Nanobody replacements on the surface of a bacterial thioesterase domain

The surface covered by this nanobody combines the target's N-terminal segment, exposed helical side chains, and a loop leading into a threonine-rich strand. The target is a bacterial thioesterase domain-containing protein, possibly just one domain of it. All structures and binding effects here come from computation rather than experiment.

Target sequence: MTIDPKDIDAHHRGTLTELLGVRFVEASRERVVAEVDIRDQLRTVGGPLHGGTLMALADIVGATATFLNLPPGTTTTTVESKTNFFEAGRDGVVRAESTPLHRGRRTMVWQTRVTDASGRLLAMTVQTQMVLEA

Starting nanobody: QVQLQESGGGLVQAGGSLRLSCAASGSDVSRYEMGWYRQAPGKQRELVAVIWGTYIEYADSVKGRFTISRDNAKNTVYLQMDSLRPEDTAVYYCNARSFGSNGRNYWGQGTQVTVSS

Co-folded model of the target and the binder:
Amino acid sequence: MTIDPKDIDAHHRGTLTELLGVRFVEASRERVVAEVDIRDQLRTVGGPLHGGTLMALADIVGATATFLNLPPGTTTTTVESKTNFFEAGRDGVVRAESTPLHRGRRTMVWQTRVTDASGRLLAMTVQTQMVLEA
Amino acid sequence: QVQLQESGGGLVQAGGSLRLSCAASGSDVSRYEMGWYRQAPGKQRELVAVIWGTYIEYADSVKGRFTISRDNAKNTVYLQMDSLRPEDTAVYYCNARSFGSNGRNYWGQGTQVTVSS
Repeated sequence: MTIDPKDIDAHHRGTLTELLGVRFVEASRERVVAEVDIRDQLRTVGGPLHGGTLMALADIVGATATFLNLPPGTTTTTVESKTNFFEAGRDGVVRAESTPLHRGRRTMVWQTRVTDASGRLLAMTVQTQMVLEA
Repeated sequence: QVQLQESGGGLVQAGGSLRLSCAASGSDVSRYEMGWYRQAPGKQRELVAVIWGTYIEYADSVKGRFTISRDNAKNTVYLQMDSLRPEDTAVYYCNARSFGSNGRNYWGQGTQVTVSS
């Protein structure tokens, strides 16, 4: 299943995703990719991209990946999300890519890599989503 | 939160057609994965069709006979059911499912479709 990213963007109107300026680039059951342009409101004191921005971007992308893998009529909630920060994000486009580590009946686990325009790894998130029965 | 109201069910002869409507209020249908599900007596509720954005998926049992569509201006989702069979007899439910962590799942009250031989 491959989804037009514009369909995903439309679902996020009026939410934190839109506020951050997240745009989806690719969406399938196997991989979800989104981008955000670094701007001043997303920075921390001293200039680099706020760690919370990286965490929020990863959470959004991992939750989207989970949604594309949910059985019909089920929903999801986040059980845990942990981010390791490796490098400061300073300028340009930041890209987040989620791929599955585990897709079970009751839980899914996603790895989300966050990179800058040069492909340098800024952060990596592992995120556990619970599948909630209807 | 979104509220969903189905209409258009009824009694129809095999081979006939019906169009179900799901009117939404409280939020825009464009923000959700919208879907139709059905439940026959003594059976579990099953997926019939979903639509979100340009993506559409049908259950194998209805492909080529049913068409889901959406009119955002009327905030309404439709299920056009053609070539109806007695096996299509069920209560049909409209569903809206949101994205994200702590996404929500909303159901209508259902509308009865009965297909006679």

Residues are numbered sequentially along each chain, not by an antibody scheme. Replacements are always in the nanobody, and each mutant is compared with the parent, the best design so far.

1. What does leucine in place of Asn105 do? Predicted binding is stronger. In CDR3, the asparagine hydrogen-bonds to the backbone of the target's Gly73 and rests against Thr75. Leucine gives up that bond but packs against Gly73, Thr75 and Ala134, which suggests that nonpolar contact is worth more here. This mutant becomes the parent.

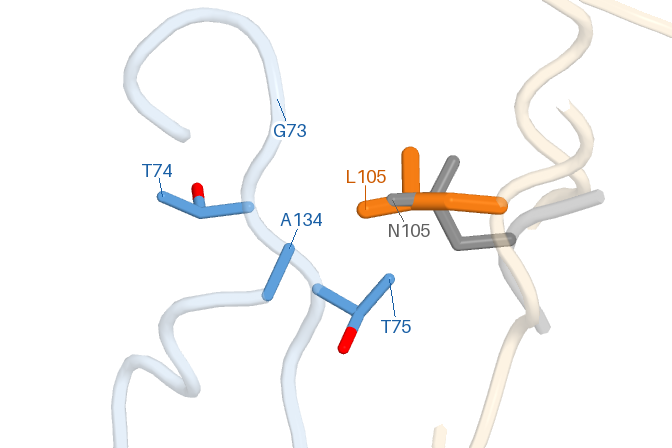
Leucine in place of Asn105 near the target's Gly73, Thr75 and Ala134, with the old side chain gray, the new one orange and target residues blue. Each close-up shows one of several predicted models, with close polar atoms joined by dashes; the description keeps to bonds found in a majority of the models.

2. How does tryptophan in place of Thr54 fare? Predicted affinity is far lower. This CDR2 threonine lies against the target's Asp7 and hydrogen-bonds to it through both side chain and backbone. Tryptophan still touches Asp7 but loses the bonds, so a small hydroxyl probably suits this carboxylate better than a bulky ring.

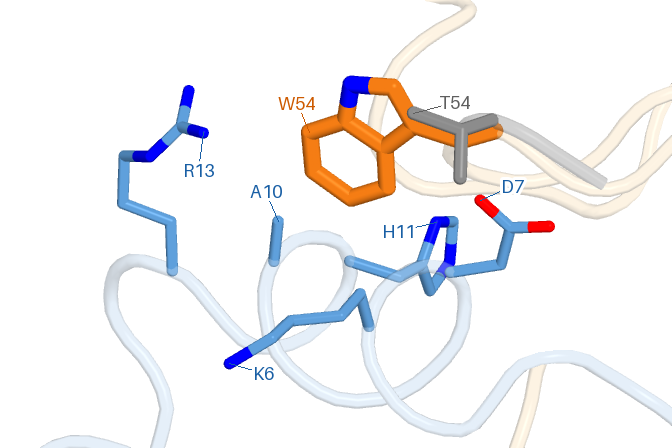
Tryptophan in place of Thr54 near the target's Asp7 and His11, with the old binder laid onto the new pose.

3. What follows from arginine in place of Trp52, leucine in place of Tyr55 and serine in place of Gly103? The mutant is less likely to bind, by the model. In CDR2, Trp52 covers the target's Ile3, Ile8 and Leu68, whereas arginine packs on Phe67 instead. Leu55 keeps the contacts with Met1 and Ile3, and Ser103 takes over Asn102's backbone bond to the target's Thr76. A charge on a hydrophobic patch is a plausible cost, though it is not tested alone.

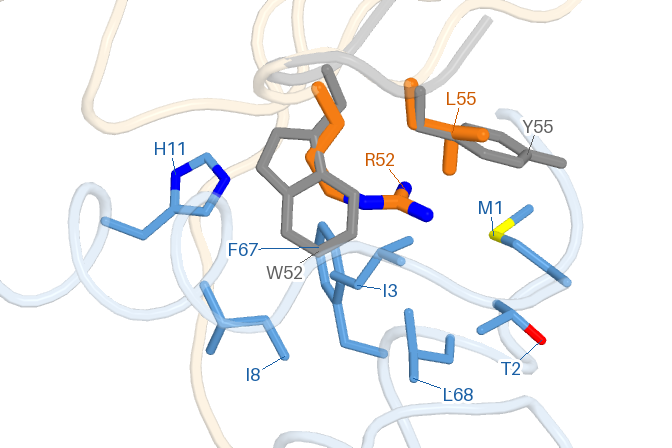
Arginine in place of Trp52 and leucine in place of Tyr55, near the target's Met1, Ile3, Ile8 and Phe67.

4. What about leucine in place of Glu33, histidine in place of Phe99 and glutamine in place of Leu105? Predicted binding is much weaker, and the model finds no reliable placement for the nanobody. In the parent, Glu33 of CDR1 and Phe99 of CDR3 both touch the target's Phe67, and Phe99 also meets His11. Making positions 99 and 105 more polar may undermine their packing, but the three effects cannot be separated.

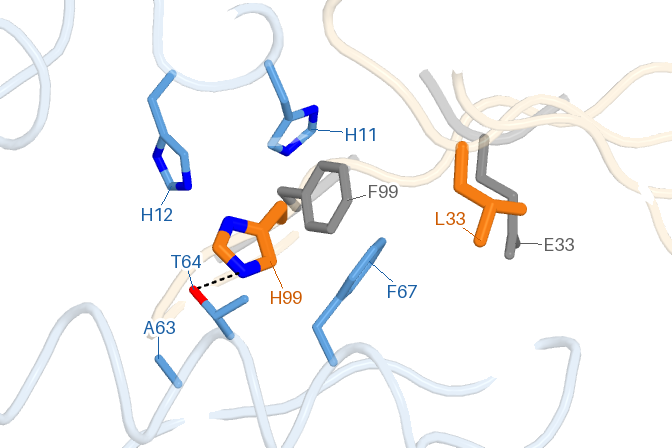
Histidine in place of Phe99 and leucine in place of Glu33, near the target's His11 and Phe67.

5. Suppose the nanobody has aspartate in place of Glu33, tyrosine in place of Trp52 and phenylalanine in place of Tyr55: what happens? Predicted affinity drops sharply. Asp33 still meets the target's Phe67, and Phe55 still covers Met1 and Ile3. Tyr52 keeps Ile3 and Ile8 while trading Leu68 for His11 and Phe67. These modest shifts do not explain so large a loss.

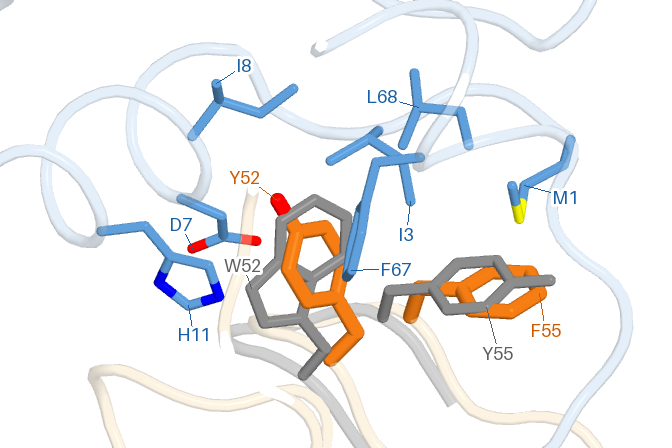
Tyrosine in place of Trp52 and phenylalanine in place of Tyr55, near the target's Met1, Ile3, Ile8 and Phe67.

6. What is the effect of glycine in place of Asn102? Predicted binding is essentially unchanged, and the parent stays. The asparagine's hydrogen bond to the target's Thr77 disappears, but the backbone pairing with Thr76 survives. Here CDR3 appears to rely more on its main chain than on the side chain.

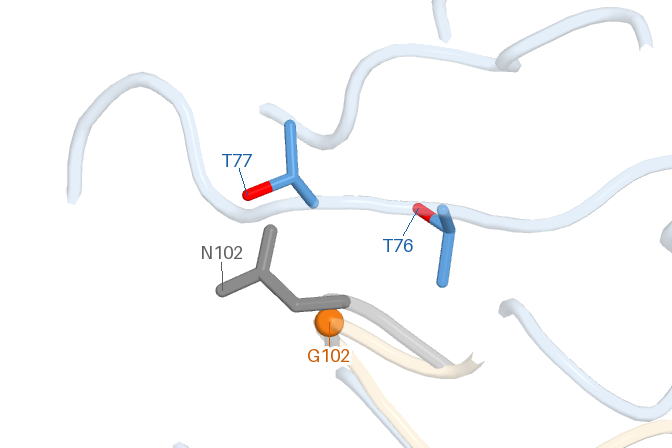
Glycine in place of Asn102, beside the target's Thr76 and Thr77.

7. How does the model judge phenylalanine in place of Arg97? It finds binding far less likely and settles on no dependable complex. This CDR3 arginine lies against the target's Phe67 and hydrogen-bonds to the backbone of Pro71 and Thr74. A phenyl ring cannot donate such bonds, so the replacement probably removes an anchor on that loop.

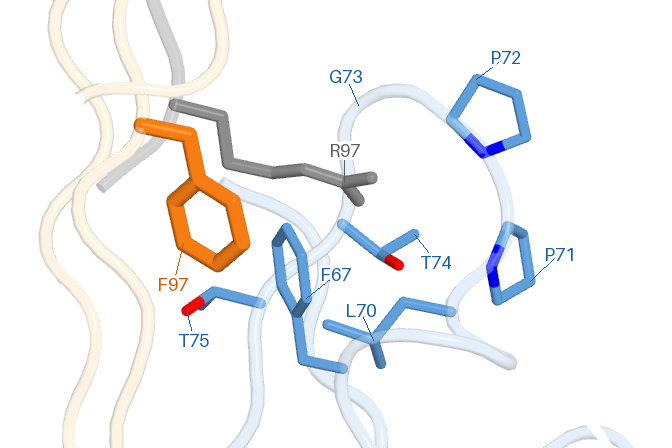
Phenylalanine in place of Arg97, near the target's Phe67, Pro71 and Thr74.

8. What comes of glutamate in place of Tyr55? Predicted affinity is lower. Tyrosine covers the target's Met1 and Ile3, while glutamate touches only Ile3. The smaller, charged side chain seems a poorer partner for these hydrophobic residues.

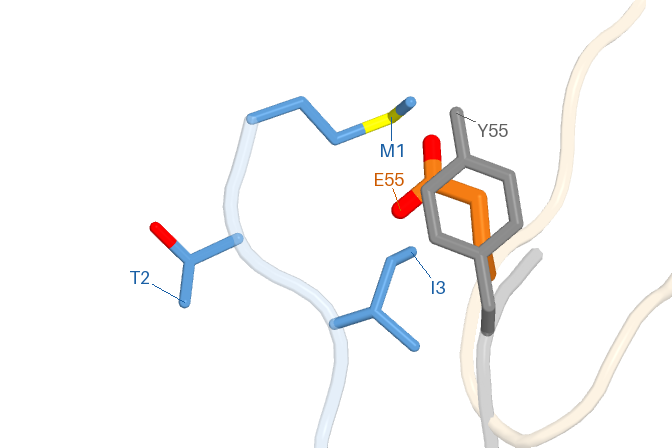
Glutamate in place of Tyr55, beside the target's Met1 and Ile3.

9. What do leucine in place of Trp52, tyrosine in place of Phe99 and threonine in place of Gly100 do together? They weaken predicted binding. Tyr99 adds the target's Ile8 and Thr64 to its contacts, and Thr100, like the glycine, hardly reaches the surface. Leu52 only grazes the target, giving up tryptophan's packing on Ile3, Ile8 and Leu68. That loss may outweigh the gains, although no replacement is isolated.

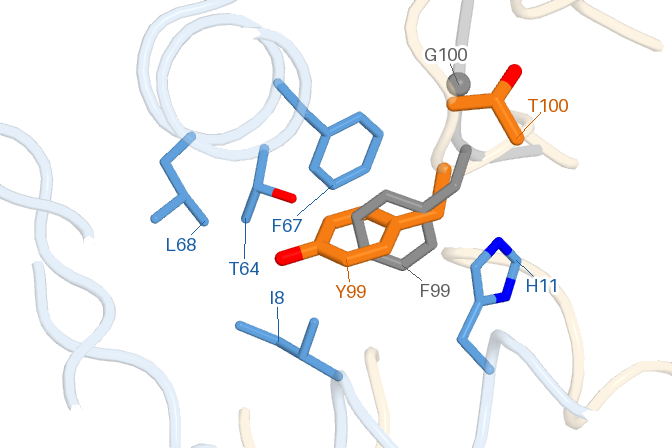
Tyrosine in place of Phe99 and threonine in place of Gly100, near the target's Ile8, His11, Thr64 and Phe67.

10. Where does valine in place of Leu105 leave the design? It is less likely to bind, by the model. Valine keeps the contact with the target's Ala134 but loses Gly73 and Thr75. Being nonpolar is apparently not enough without leucine's reach.

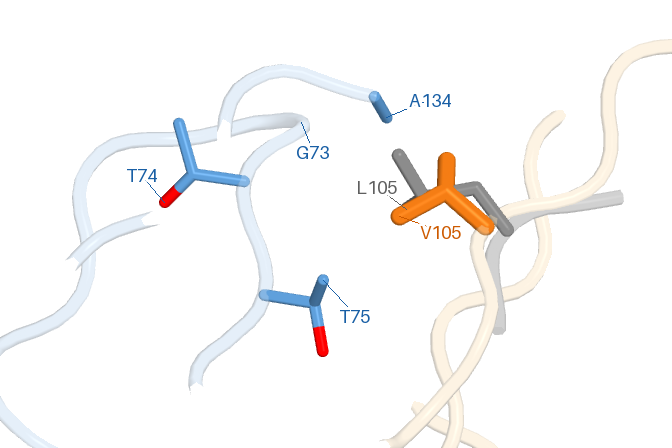
Valine in place of Leu105, near the target's Gly73, Thr75 and Ala134.

11. What results from proline in place of Gly53, glutamate in place of Ser101 and asparagine in place of Leu105? Predicted affinity is much lower, with no trustworthy binding arrangement. In the parent, Gly53 brushes the target's Asp7 and Ser101 hydrogen-bonds to Thr78. Asn105 undoes the earlier gain, but the starting design docks with it, so the others probably contribute. Proline could strain CDR2, and glutamate could crowd the target's strand.

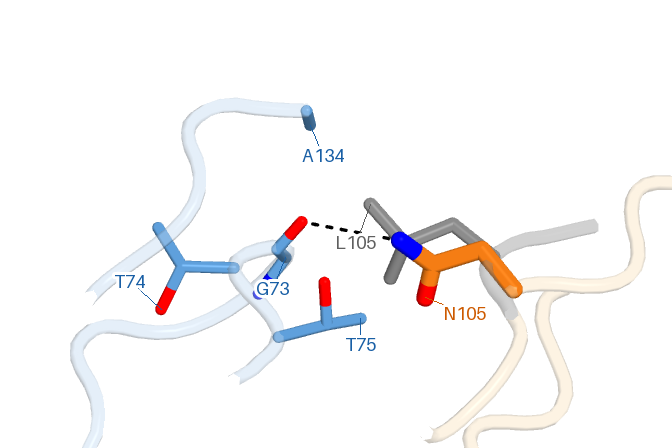
Asparagine in place of Leu105, near the target's Gly73, Thr75 and Ala134.

12. How does tyrosine in place of Leu105 compare? Predicted binding is far weaker. Tyrosine retains leucine's contacts with the target's Gly73, Thr75 and Ala134, adds Thr74, and hydrogen-bonds to the backbone of Gly73 and Thr74. The contacts do not account for the result, and show that touching more of the target need not improve a design.

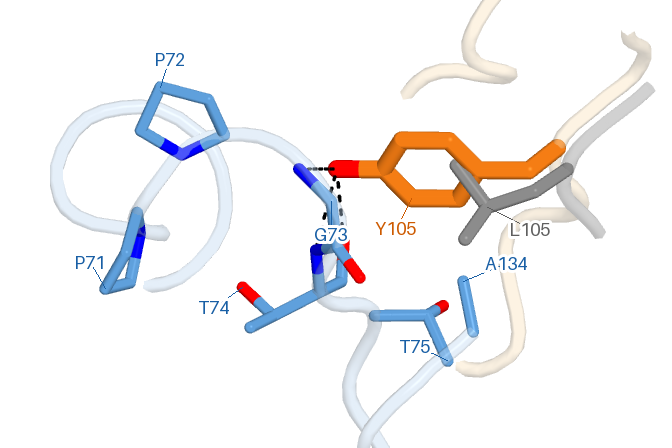
Tyrosine in place of Leu105, near the target's Gly73, Thr74, Thr75 and Ala134.

13. What happens with phenylalanine in place of Trp52, leucine in place of Phe99 and alanine in place of Gly103? Predicted affinity is higher. Phe52 keeps the target's Ile3 and exchanges Ile8 and Leu68 for His11 and Phe67, both of which Leu99 continues to touch. Where glycine makes only glancing contact, Ala103 packs on the target's Thr75 and assumes Asn102's backbone pairing with Thr76. The smaller side chains at 52 and 99 may fit together better, but the credit belongs to the set. All three carry forward in the new parent.

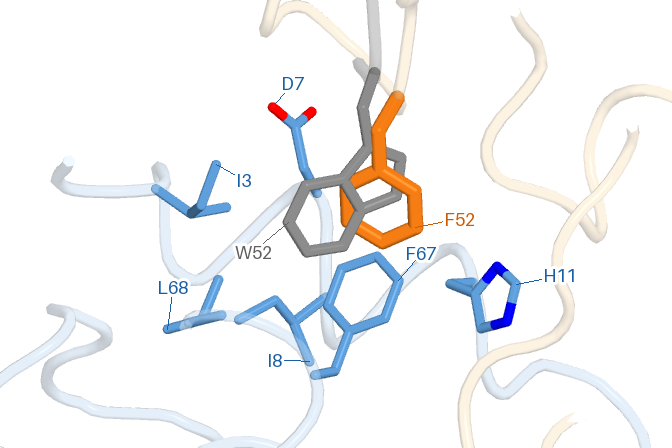
Phenylalanine in place of Trp52, near the target's Ile3, His11 and Phe67.

14. How does this parent respond to tryptophan in place of Thr54, glycine in place of Ser98 and alanine in place of Gly100? Binding becomes much less likely, by the model. Trp54 keeps only the backbone bond to the target's Asp7. Positions 98 and 100 scarcely touch the target before or after, but nearby Ser101 loses its backbone bonds with Thr78 and Gln129. Trp54 is a likely contributor, given its effect alone in mutant 2.

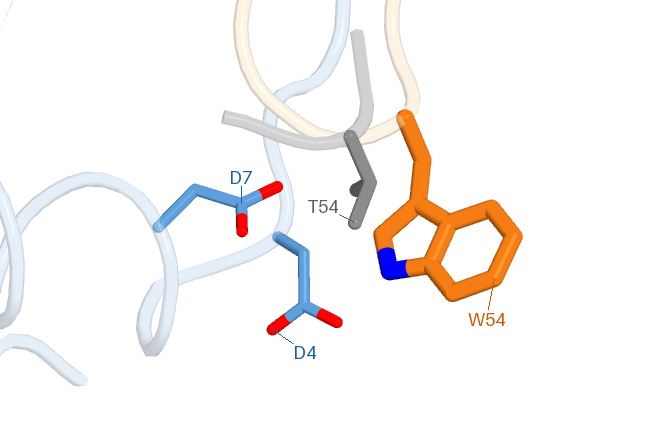
Tryptophan in place of Thr54, near the target's Asp4 and Asp7.

15. What about valine in place of Phe52, isoleucine in place of Tyr55 and asparagine in place of Leu99? Predicted binding weakens greatly, and no convincing complex emerges. In the parent, these positions together cover the target's Met1, Ile3, His11 and Phe67. Shrinking both rings while making position 99 polar probably strips away too much hydrophobic contact.

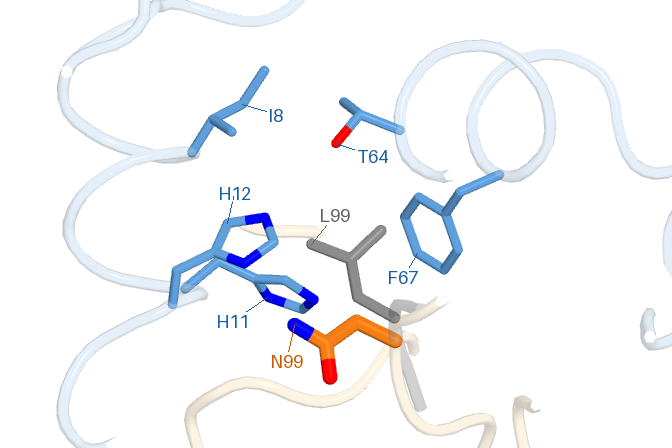
Asparagine in place of Leu99, near the target's His11 and Phe67.

16. What does threonine in place of Ser101 change? It lowers predicted affinity. The backbone bonds with the target's Thr78 and Gln129 persist, and threonine adds contact with Ala63. The contacts offer no clear cause, though the extra methyl group may be awkward so close to the strand.

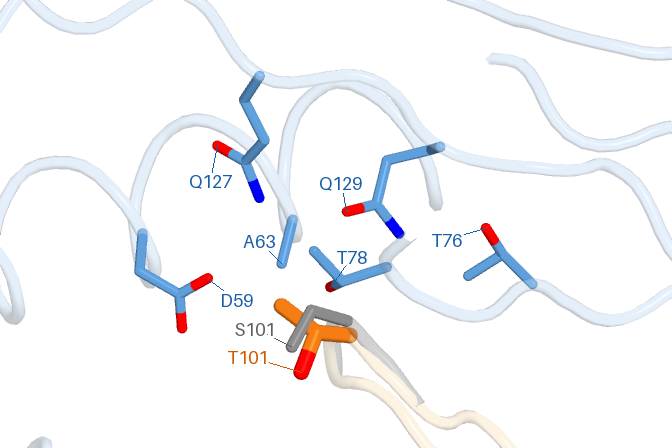
Threonine in place of Ser101, near the target's Ala63, Thr78 and Gln129.

17. What follows from methionine in place of Ser30, histidine in place of Arg97 and tyrosine in place of Ser101? Predicted binding is much weaker. Position 30, in CDR1, has no lasting target contact either way. His97 meets the target's Phe67 and Thr75 but loses arginine's packing on Leu70 and its bonds to Pro71 and Thr74. Tyr101 keeps the pairing with Thr78 and loses Gln129. The changes at 97 and 101 could both matter, in line with mutants 7 and 16.

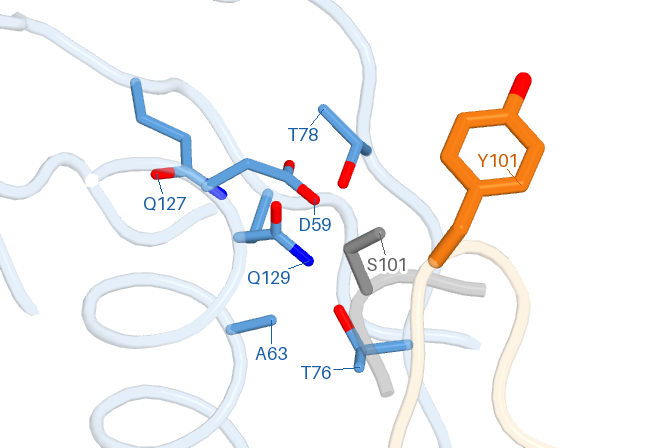
Tyrosine in place of Ser101, near the target's Thr78 and Gln129.

The best design is mutant 13, which differs from the start by Phe52, Leu99, Ala103 and Leu105. Its predicted binding is far stronger than the starting nanobody's, although the modelled interface is only moderately certain.

Final nanobody: QVQLQESGGGLVQAGGSLRLSCAASGSDVSRYEMGWYRQAPGKQRELVAVIFGTYIEYADSVKGRFTISRDNAKNTVYLQMDSLRPEDTAVYYCNARSLGSNARLYWGQGTQVTVSS

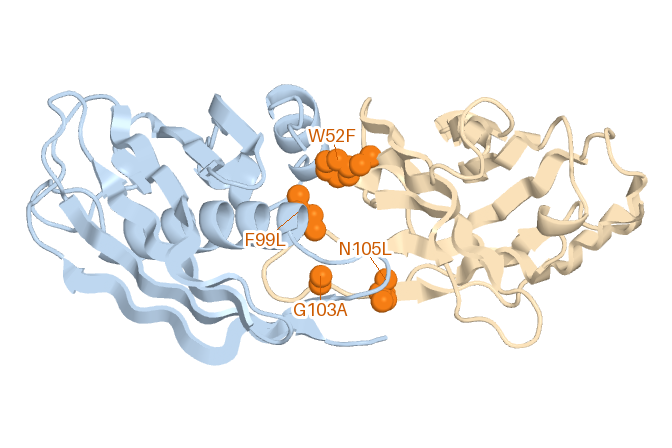
The whole final complex, with the target pale blue, the nanobody pale orange and the side chains that differ from the start as orange spheres.

For this target, the predictions favor hydrophobic cover over Met1, Ile3, His11 and Phe67, supplied by the nanobody's Phe52, Tyr55 and Leu99. They favor threonine at nanobody position 54 for the target's Asp7, and arginine at 97 to bond with the backbone of Pro71 and Thr74. Along the target's strand, CDR3 pairs through its main chain, with a small serine at 101 and alanine at 103, while the side chain at 102 appears dispensable. Leucine at 105 suits the patch formed by the target's Gly73, Thr75 and Ala134. The clearest things to avoid, by the model, are tryptophan at 54, glutamate at 55, phenylalanine at 97, threonine at 101, and valine or tyrosine at 105.